Target, the type III secretion chaperone SycN from Bradyrhizobium: MAQLSVMALRVIEAFAGNAGIVAQPAPDFSYGFEFAERGTLSIMAAEDGQRIIVCLSRRPRRSGIAVLKDLLDIAGYDPFSGSMVHAGLAIDGALALAIDMDEPRFDLQSLDEALSRLDELHRSLQ

Starting binder, a nanobody: EVQLVESGGGLVQPGGSLRLSCAASGFTLSNYGMSWVRQAPGKGLEWIGTIFINGSTRYNPSLKSLVTISRDNSKNTLYLQMNSLRAEDTATYYCAAYVQVGNFVDLSGPAYWGQGTTVTVSS

Computed backbone of the complex, before any changes:
Amino acid sequence: MAQLSVMALRVIEAFAGNAGIVAQPAPDFSYGFEFAERGTLSIMAAEDGQRIIVCLSRRPRRSGIAVLKDLLDIAGYDPFSGSMVHAGLAIDGALALAIDMDEPRFDLQSLDEALSRLDELHRSLQ
Amino acid sequence: EVQLVESGGGLVQPGGSLRLSCAASGFTLSNYGMSWVRQAPGKGLEWIGTIFINGSTRYNPSLKSLVTISRDNSKNTLYLQMNSLRAEDTATYYCAAYVQVGNFVDLSGPAYWGQGTTVTVSS
Repeated sequence: MAQLSVMALRVIEAFAGNAGIVAQPAPDFSYGFEFAERGTLSIMAAEDGQRIIVCLSRRPRRSGIAVLKDLLDIAGYDPFSGSMVHAGLAIDGALALAIDMDEPRFDLQSLDEALSRLDELHRSLQ
Repeated sequence: EVQLVESGGGLVQPGGSLRLSCAASGFTLSNYGMSWVRQAPGKGLEWIGTIFINGSTRYNPSLKSLVTISRDNSKNTLYLQMNSLRAEDTATYYCAAYVQVGNFVDLSGPAYWGQGTTVTVSS
């Protein structure tokens, strides 16, 4: 199981500090943040150890097959973020959108931008 | 070489039941999120459901009462039980393996995909 680098952890700690919370690792070495409106943010190392995965999961207000189709239509290259967006399903049934990025790109600004873009994409599913 | 091979399809009467199998080789099926997906003639892909690494399942709400996904890790095989079949269930049925990262299955890009087995529901 790949672990987050020291540099990535410093970014996560800075993000948590700006939000007034303490970053806590999960057993799978990911870091999670719960937001009242935006959902659950998860940050983890990809299996190759070279990329960081930033995932936002949120229960949709709509249900049914149309939401799943819209979710999968979002996946792919996103010219607004300049990143590949992955779409899927979390184990608790929430819809998940994720951006992966090369570790050298991962900093506080890129994390904030990824979170904002993922929030926008989730809003488009409402 | 990695393969997913679906079987158990065929002709079935309306109201009948059928169990499809998906045998995996070249990888351990229980290390992946696994889904069943179908495609009716001339239609797009329709997600049926997903079984996660821990064995929990999520289903397409419109099919939830009619289908059950299970797996047998000792046989490296995934199953789809379908009941009360209707003409609109006529389709090619595929299994797919997806990378699961933490609690998330990336449905946008399956790691492995089968060739499909055809189910025809007709009198």

The site centres on target H86 to G93, a largely strand-like stretch beside C55, A96 and A98. Binder CDR3 pairs with its backbone, while CDR2 covers target L89 to G93 and framework W47 rests on target L68 and L89. Numbering is sequential along each chain, not by an antibody scheme.

All complexes are modeled, so the binding outcomes are predictions rather than measurements. Each trial modifies the reference, the best design so far, initially the starting binder.

## Trial 1

Problem: How does N103D/V105F in CDR3 fare?

Solution: It comes out far behind in the prediction, with no reliable binding pose. Both original residues form backbone hydrogen bonds, to target I91 and L89 respectively. Added charge or bulk may disrupt that pairing.

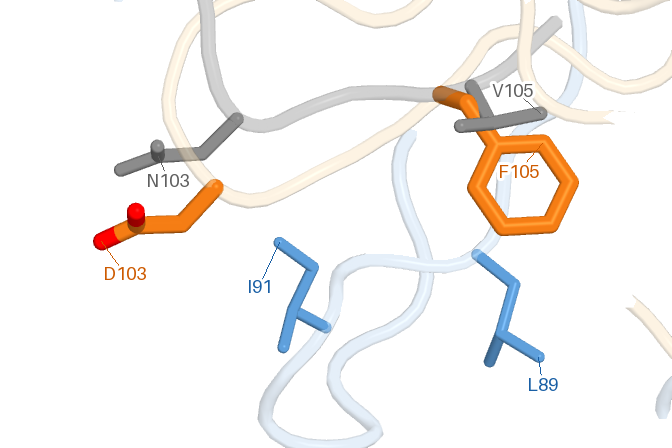
N103D/V105F near target L89 and I91, with old side chains gray, new ones orange and target residues blue. Dashes in these pictures mark polar contacts in a single prediction; the text goes by what most predictions agree on, which may be fewer bonds.

## Trial 2

Problem: What follows from R58S/V99R, in CDR2 and CDR3?

Solution: The prediction puts it far ahead, making it the reference. Binder S58 gives up arginine's hydrogen bonds to target I91 and D92, R99 grazes target I53 and H86, and binder L107 gains target L89. These contacts do not readily explain so large a gain.

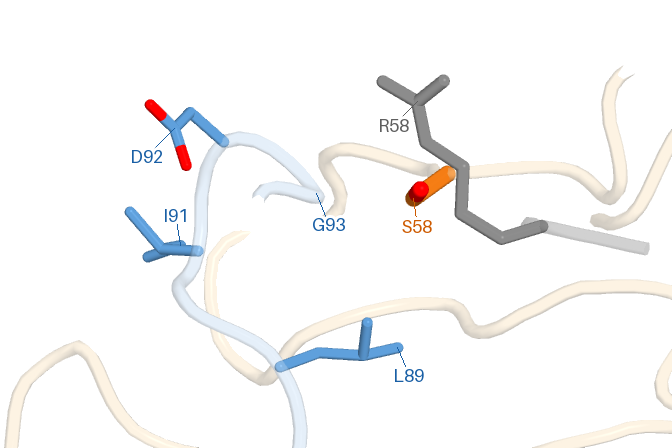
R58S beside target L89, I91, D92 and G93.

## Trial 3

Problem: Does N54M/S58Q in CDR2 help?

Solution: It comes out about level and is not kept. Binder Q58 hydrogen-bonds to the target I91 backbone, but position 54 leaves that residue and binder L107 leaves target L89. The changes may cancel.

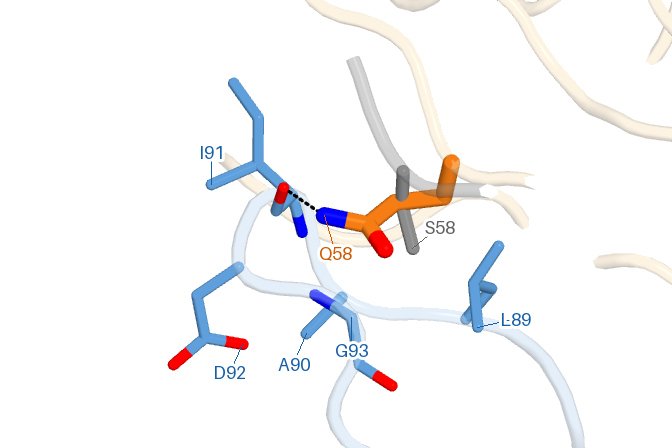
S58Q beside target L89 to G93.

## Trial 4

Problem: What does D106Y/L107G do in CDR3?

Solution: It falls far behind in the prediction and cannot be placed confidently. Binder D106 normally hydrogen-bonds to target H86, and L107 to target A87. Tyrosine may crowd the histidine, and glycine may loosen the strand.

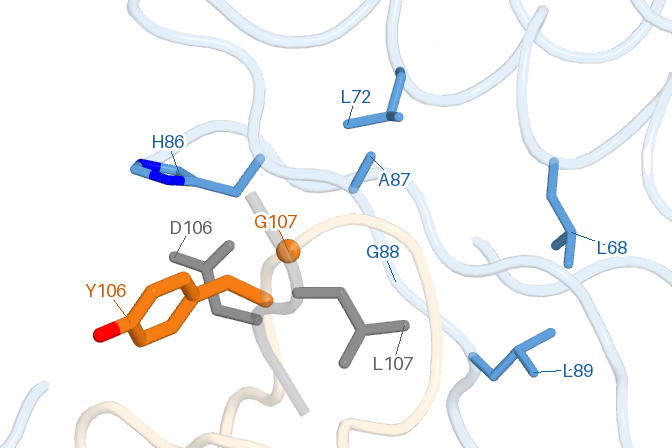
D106Y/L107G near target L68, L72 and H86 to L89.

## Trial 5

Problem: Where does F104W/G109S in CDR3 rank?

Solution: It comes out ahead in the prediction and becomes the reference. Binder W104 retains target C55, G88, A96 and A98, trading H86 and A87 for A90, while S109 brushes target H86. The larger ring plausibly fills this nonpolar patch better, though neither substitution is tested alone.

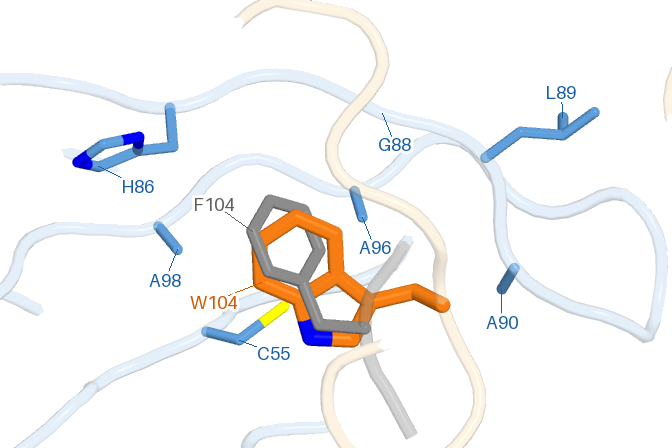
F104W among target C55, A90, A96 and A98.

## Trial 6

Problem: How does V105Y/L107K in CDR3 compare?

Solution: The prediction leaves it far behind, without a dependable pose. The original hydrophobic residues pair with the backbone of target L89 and A87, where a large ring or a charge may fit poorly.

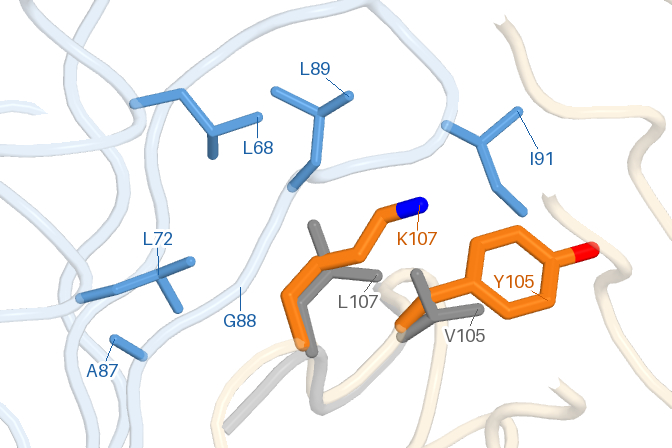
V105Y/L107K near target L68, L72, A87 and L89.

## Trial 7

Problem: What about T57I/V101I, in CDR2 and CDR3?

Solution: The predicted result is roughly a tie, so the reference stays. Position 57 has no lasting target contact either way. Binder I101 keeps target I53 and loses M44, apparently at little cost.

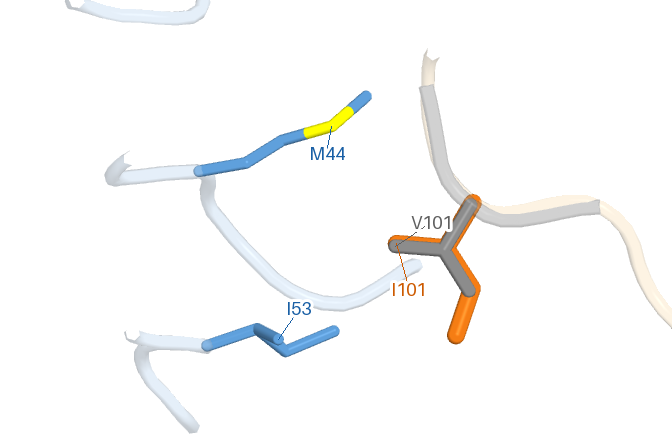
V101I beside target M44 and I53.

## Trial 8

Problem: Does F52I/S58R in CDR2 help?

Solution: It comes out far behind in the prediction. Binder R58 gains a hydrogen bond to target I91, but I52 loses phenylalanine's contacts with target L89 and A90. The flat ring may cover this surface better.

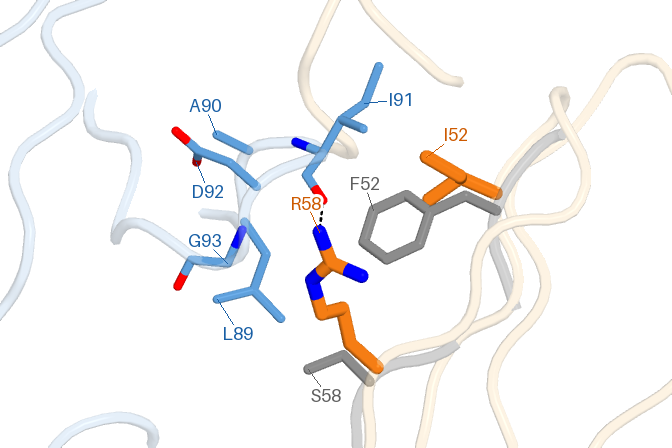
F52I/S58R beside target L89 to G93.

## Trial 9

Problem: How does S58F/S108P, in CDR2 and CDR3, fare?

Solution: It lands far behind in the prediction. Binder F58 lies against target I91 to G93, and P108 meets target L72, but serine's hydrogen bonds to target A87 vanish. Proline's lack of a backbone NH probably contributes.

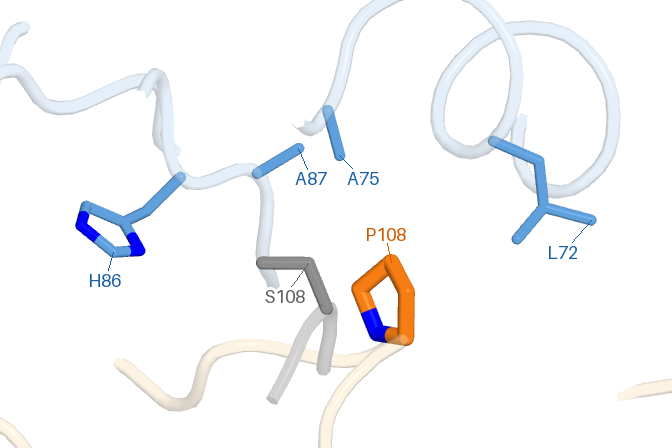
S108P near target L72 and A87.

## Trial 10

Problem: What does V101I/S109K do in CDR3?

Solution: It comes out about even and is set aside. Binder I101 again holds target I53, while K109, like serine, only skims target H86, perhaps leaving its charge exposed to water.

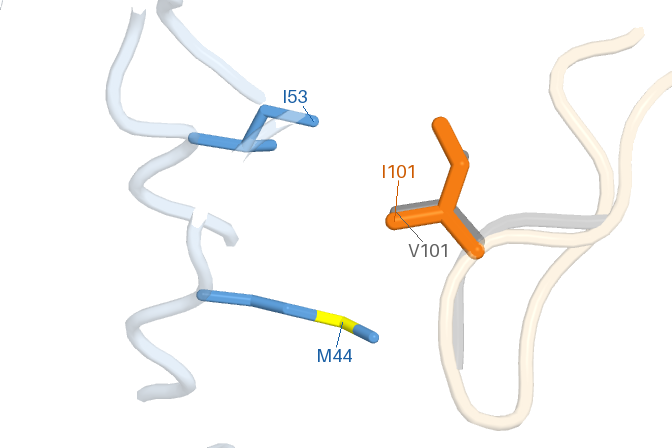
V101I near target M44 and I53.

## Trial 11

Problem: Where does R99H/V101M/G102F in CDR3 rank?

Solution: The prediction places it far behind. Binder H99 grazes target E47, M101 loses target I53, and F102 reaches target A26, D28 and S42. Packing on target I65, A87 and G88 is lost elsewhere, suggesting that added bulk shifts the binder.

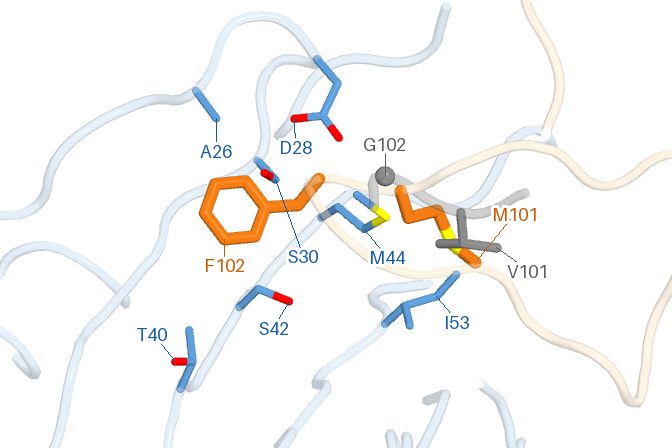
V101M/G102F near target A26, D28, S42, M44 and I53.

## Trial 12

Problem: What follows from S56F/N103I, in CDR2 and CDR3?

Solution: This pair comes out far behind in the prediction. Binder F56 now presses on target I91, while I103 keeps its backbone bond to that residue but stops packing against it. Branching near the backbone may suit position 103 poorly.

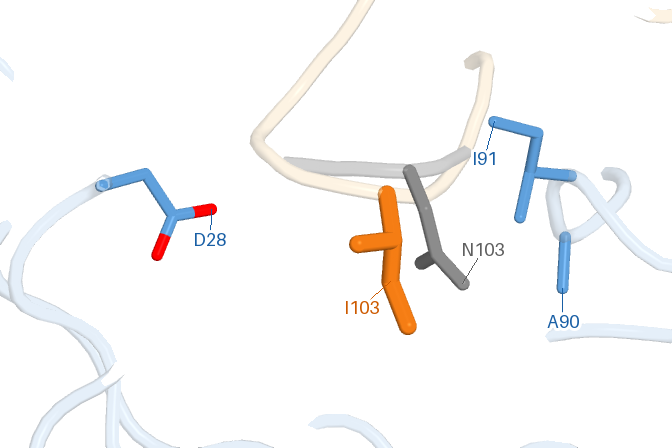
N103I near target D28, A90 and I91.

## Trial 13

Problem: How does V101Y/S108M in CDR3 compare?

Solution: It comes out behind in the prediction. Binder Y101 preserves contact with target M44 and I53. M108 adds packing on target A75 and H86, which may not repay the lost hydrogen bonds to target A87.

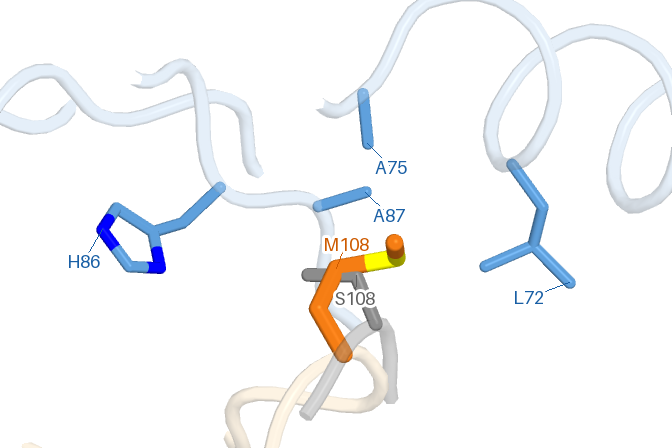
S108M beside target A75, H86 and A87.

## Trial 14

Problem: Does N103W/S108Y in CDR3 help?

Solution: It drops far behind in the prediction, and no trustworthy pose emerges. The original small polar residues secure the ends of the paired segment, at target I91 and A87, where large rings may not fit.

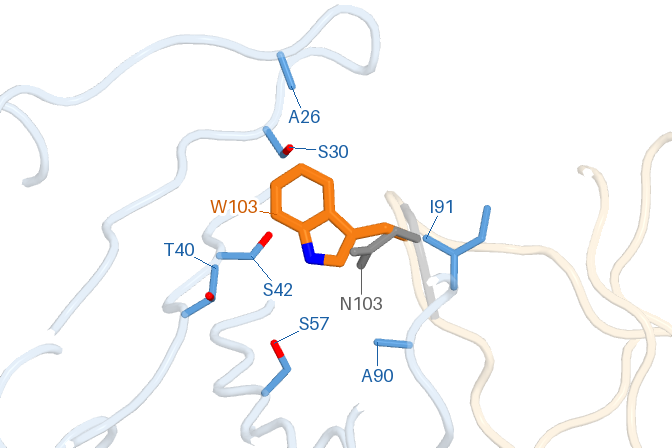
N103W near target A26, S42, A90 and I91.

## Trial 15

Problem: What about F52Y/W104Q, in CDR2 and CDR3?

Solution: The prediction has it far behind, its placement uncertain. Both substitutions add polarity at nonpolar contacts, position 52 at target L89 to I91 and position 104 at target C55, A96 and A98. Burying polar groups there is probably costly.

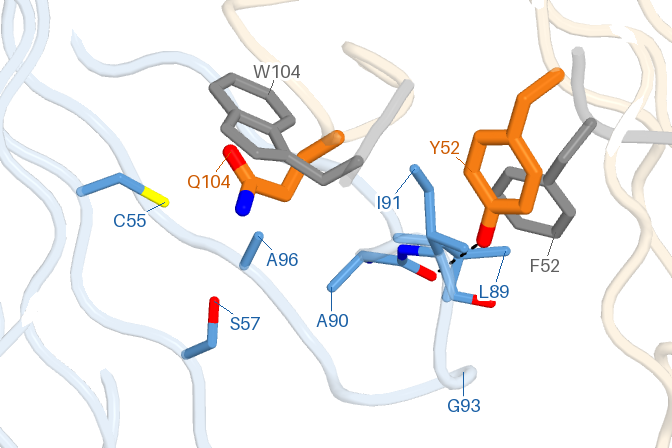
F52Y/W104Q near target C55, L89, I91 and A96.

## Trial 16

Problem: How does W104F/V105I in CDR3 fare?

Solution: It comes out far behind in the prediction. Binder F104 trades target A90 for H86, I105 keeps the backbone bond to target L89, and binder W47 loses target I65. This fits a preference for tryptophan, though isoleucine may share responsibility.

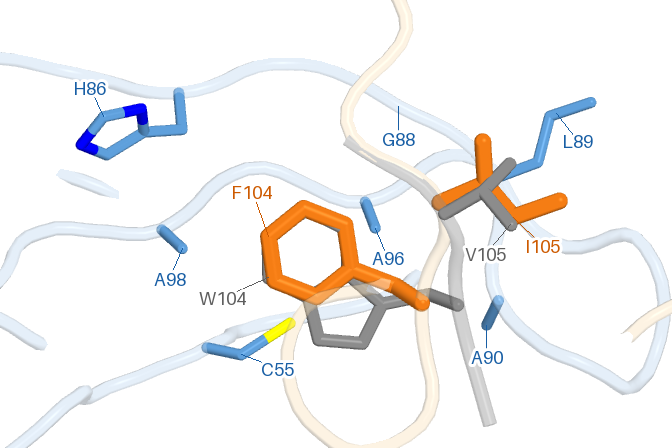
W104F/V105I among target C55, H86, L89 and A90.

## Trial 17

Problem: Where does S56R/S58R/D106N, in CDR2 and CDR3, rank?

Solution: The prediction puts it ahead, and it becomes the reference. Binder R56 settles against target I91. R58 contacts target L89 and G93 and hydrogen-bonds to the I91 and D92 backbone, despite like-charged target R59 nearby. Binder N106 preserves the bond to target H86. The arginines' longer reach may help, but no substitution is isolated.

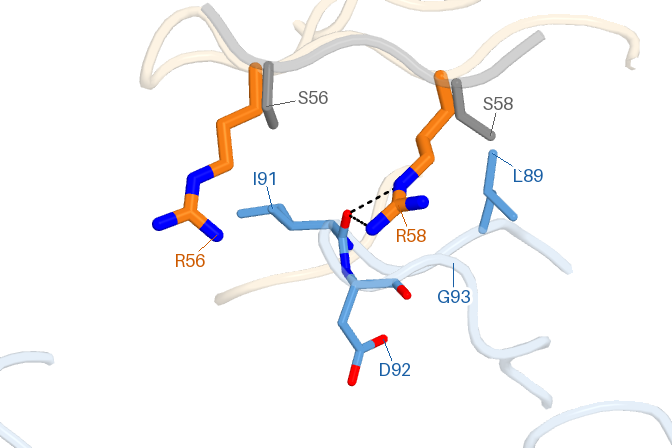
S56R/S58R beside target L89, I91, D92 and G93.

## Trial 18

Problem: What follows from F52I/N103Y, in CDR2 and CDR3?

Solution: It comes out far behind in the prediction, with no convincing pose. Binder F52 and N103 both touch target I91, so reshaping them may undo the fit around it.

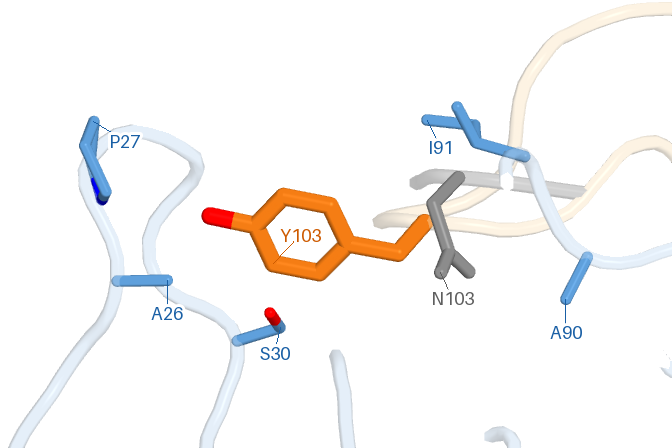
N103Y near target A26, A90 and I91.

## The resulting design

The best design, far ahead of the start in the prediction, carries S56R/V99R/F104W/D106N/G109S: EVQLVESGGGLVQPGGSLRLSCAASGFTLSNYGMSWVRQAPGKGLEWIGTIFINGRTRYNPSLKSLVTISRDNSKNTLYLQMNSLRAEDTATYYCAAYRQVGNWVNLSSPAYWGQGTTVTVSS

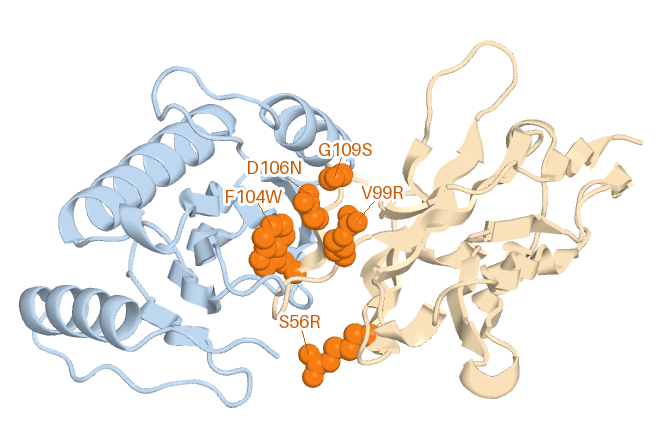
The final complex, target pale blue and binder pale orange, with side chains that differ from the start as orange spheres.

The predictions favor a CDR3 that pairs with the backbone of target A87, L89 and I91, using small polar N103 and S108 around aliphatic V105 and L107. They also favor binder W104 on the nonpolar patch, F52 and W47 against target L89, and aspartate or asparagine at 106 facing target H86. Binder arginines at 56 and 58 suit the region around target I91, at least alongside N106, and position 101 accepts valine or isoleucine.

Because substitutions come in groups, individual cautions remain inferences. The predictions disfavor bulk or charge in the side chains of the backbone-pairing residues, proline at 108, and loss of the nonpolar rings at 52 and 104.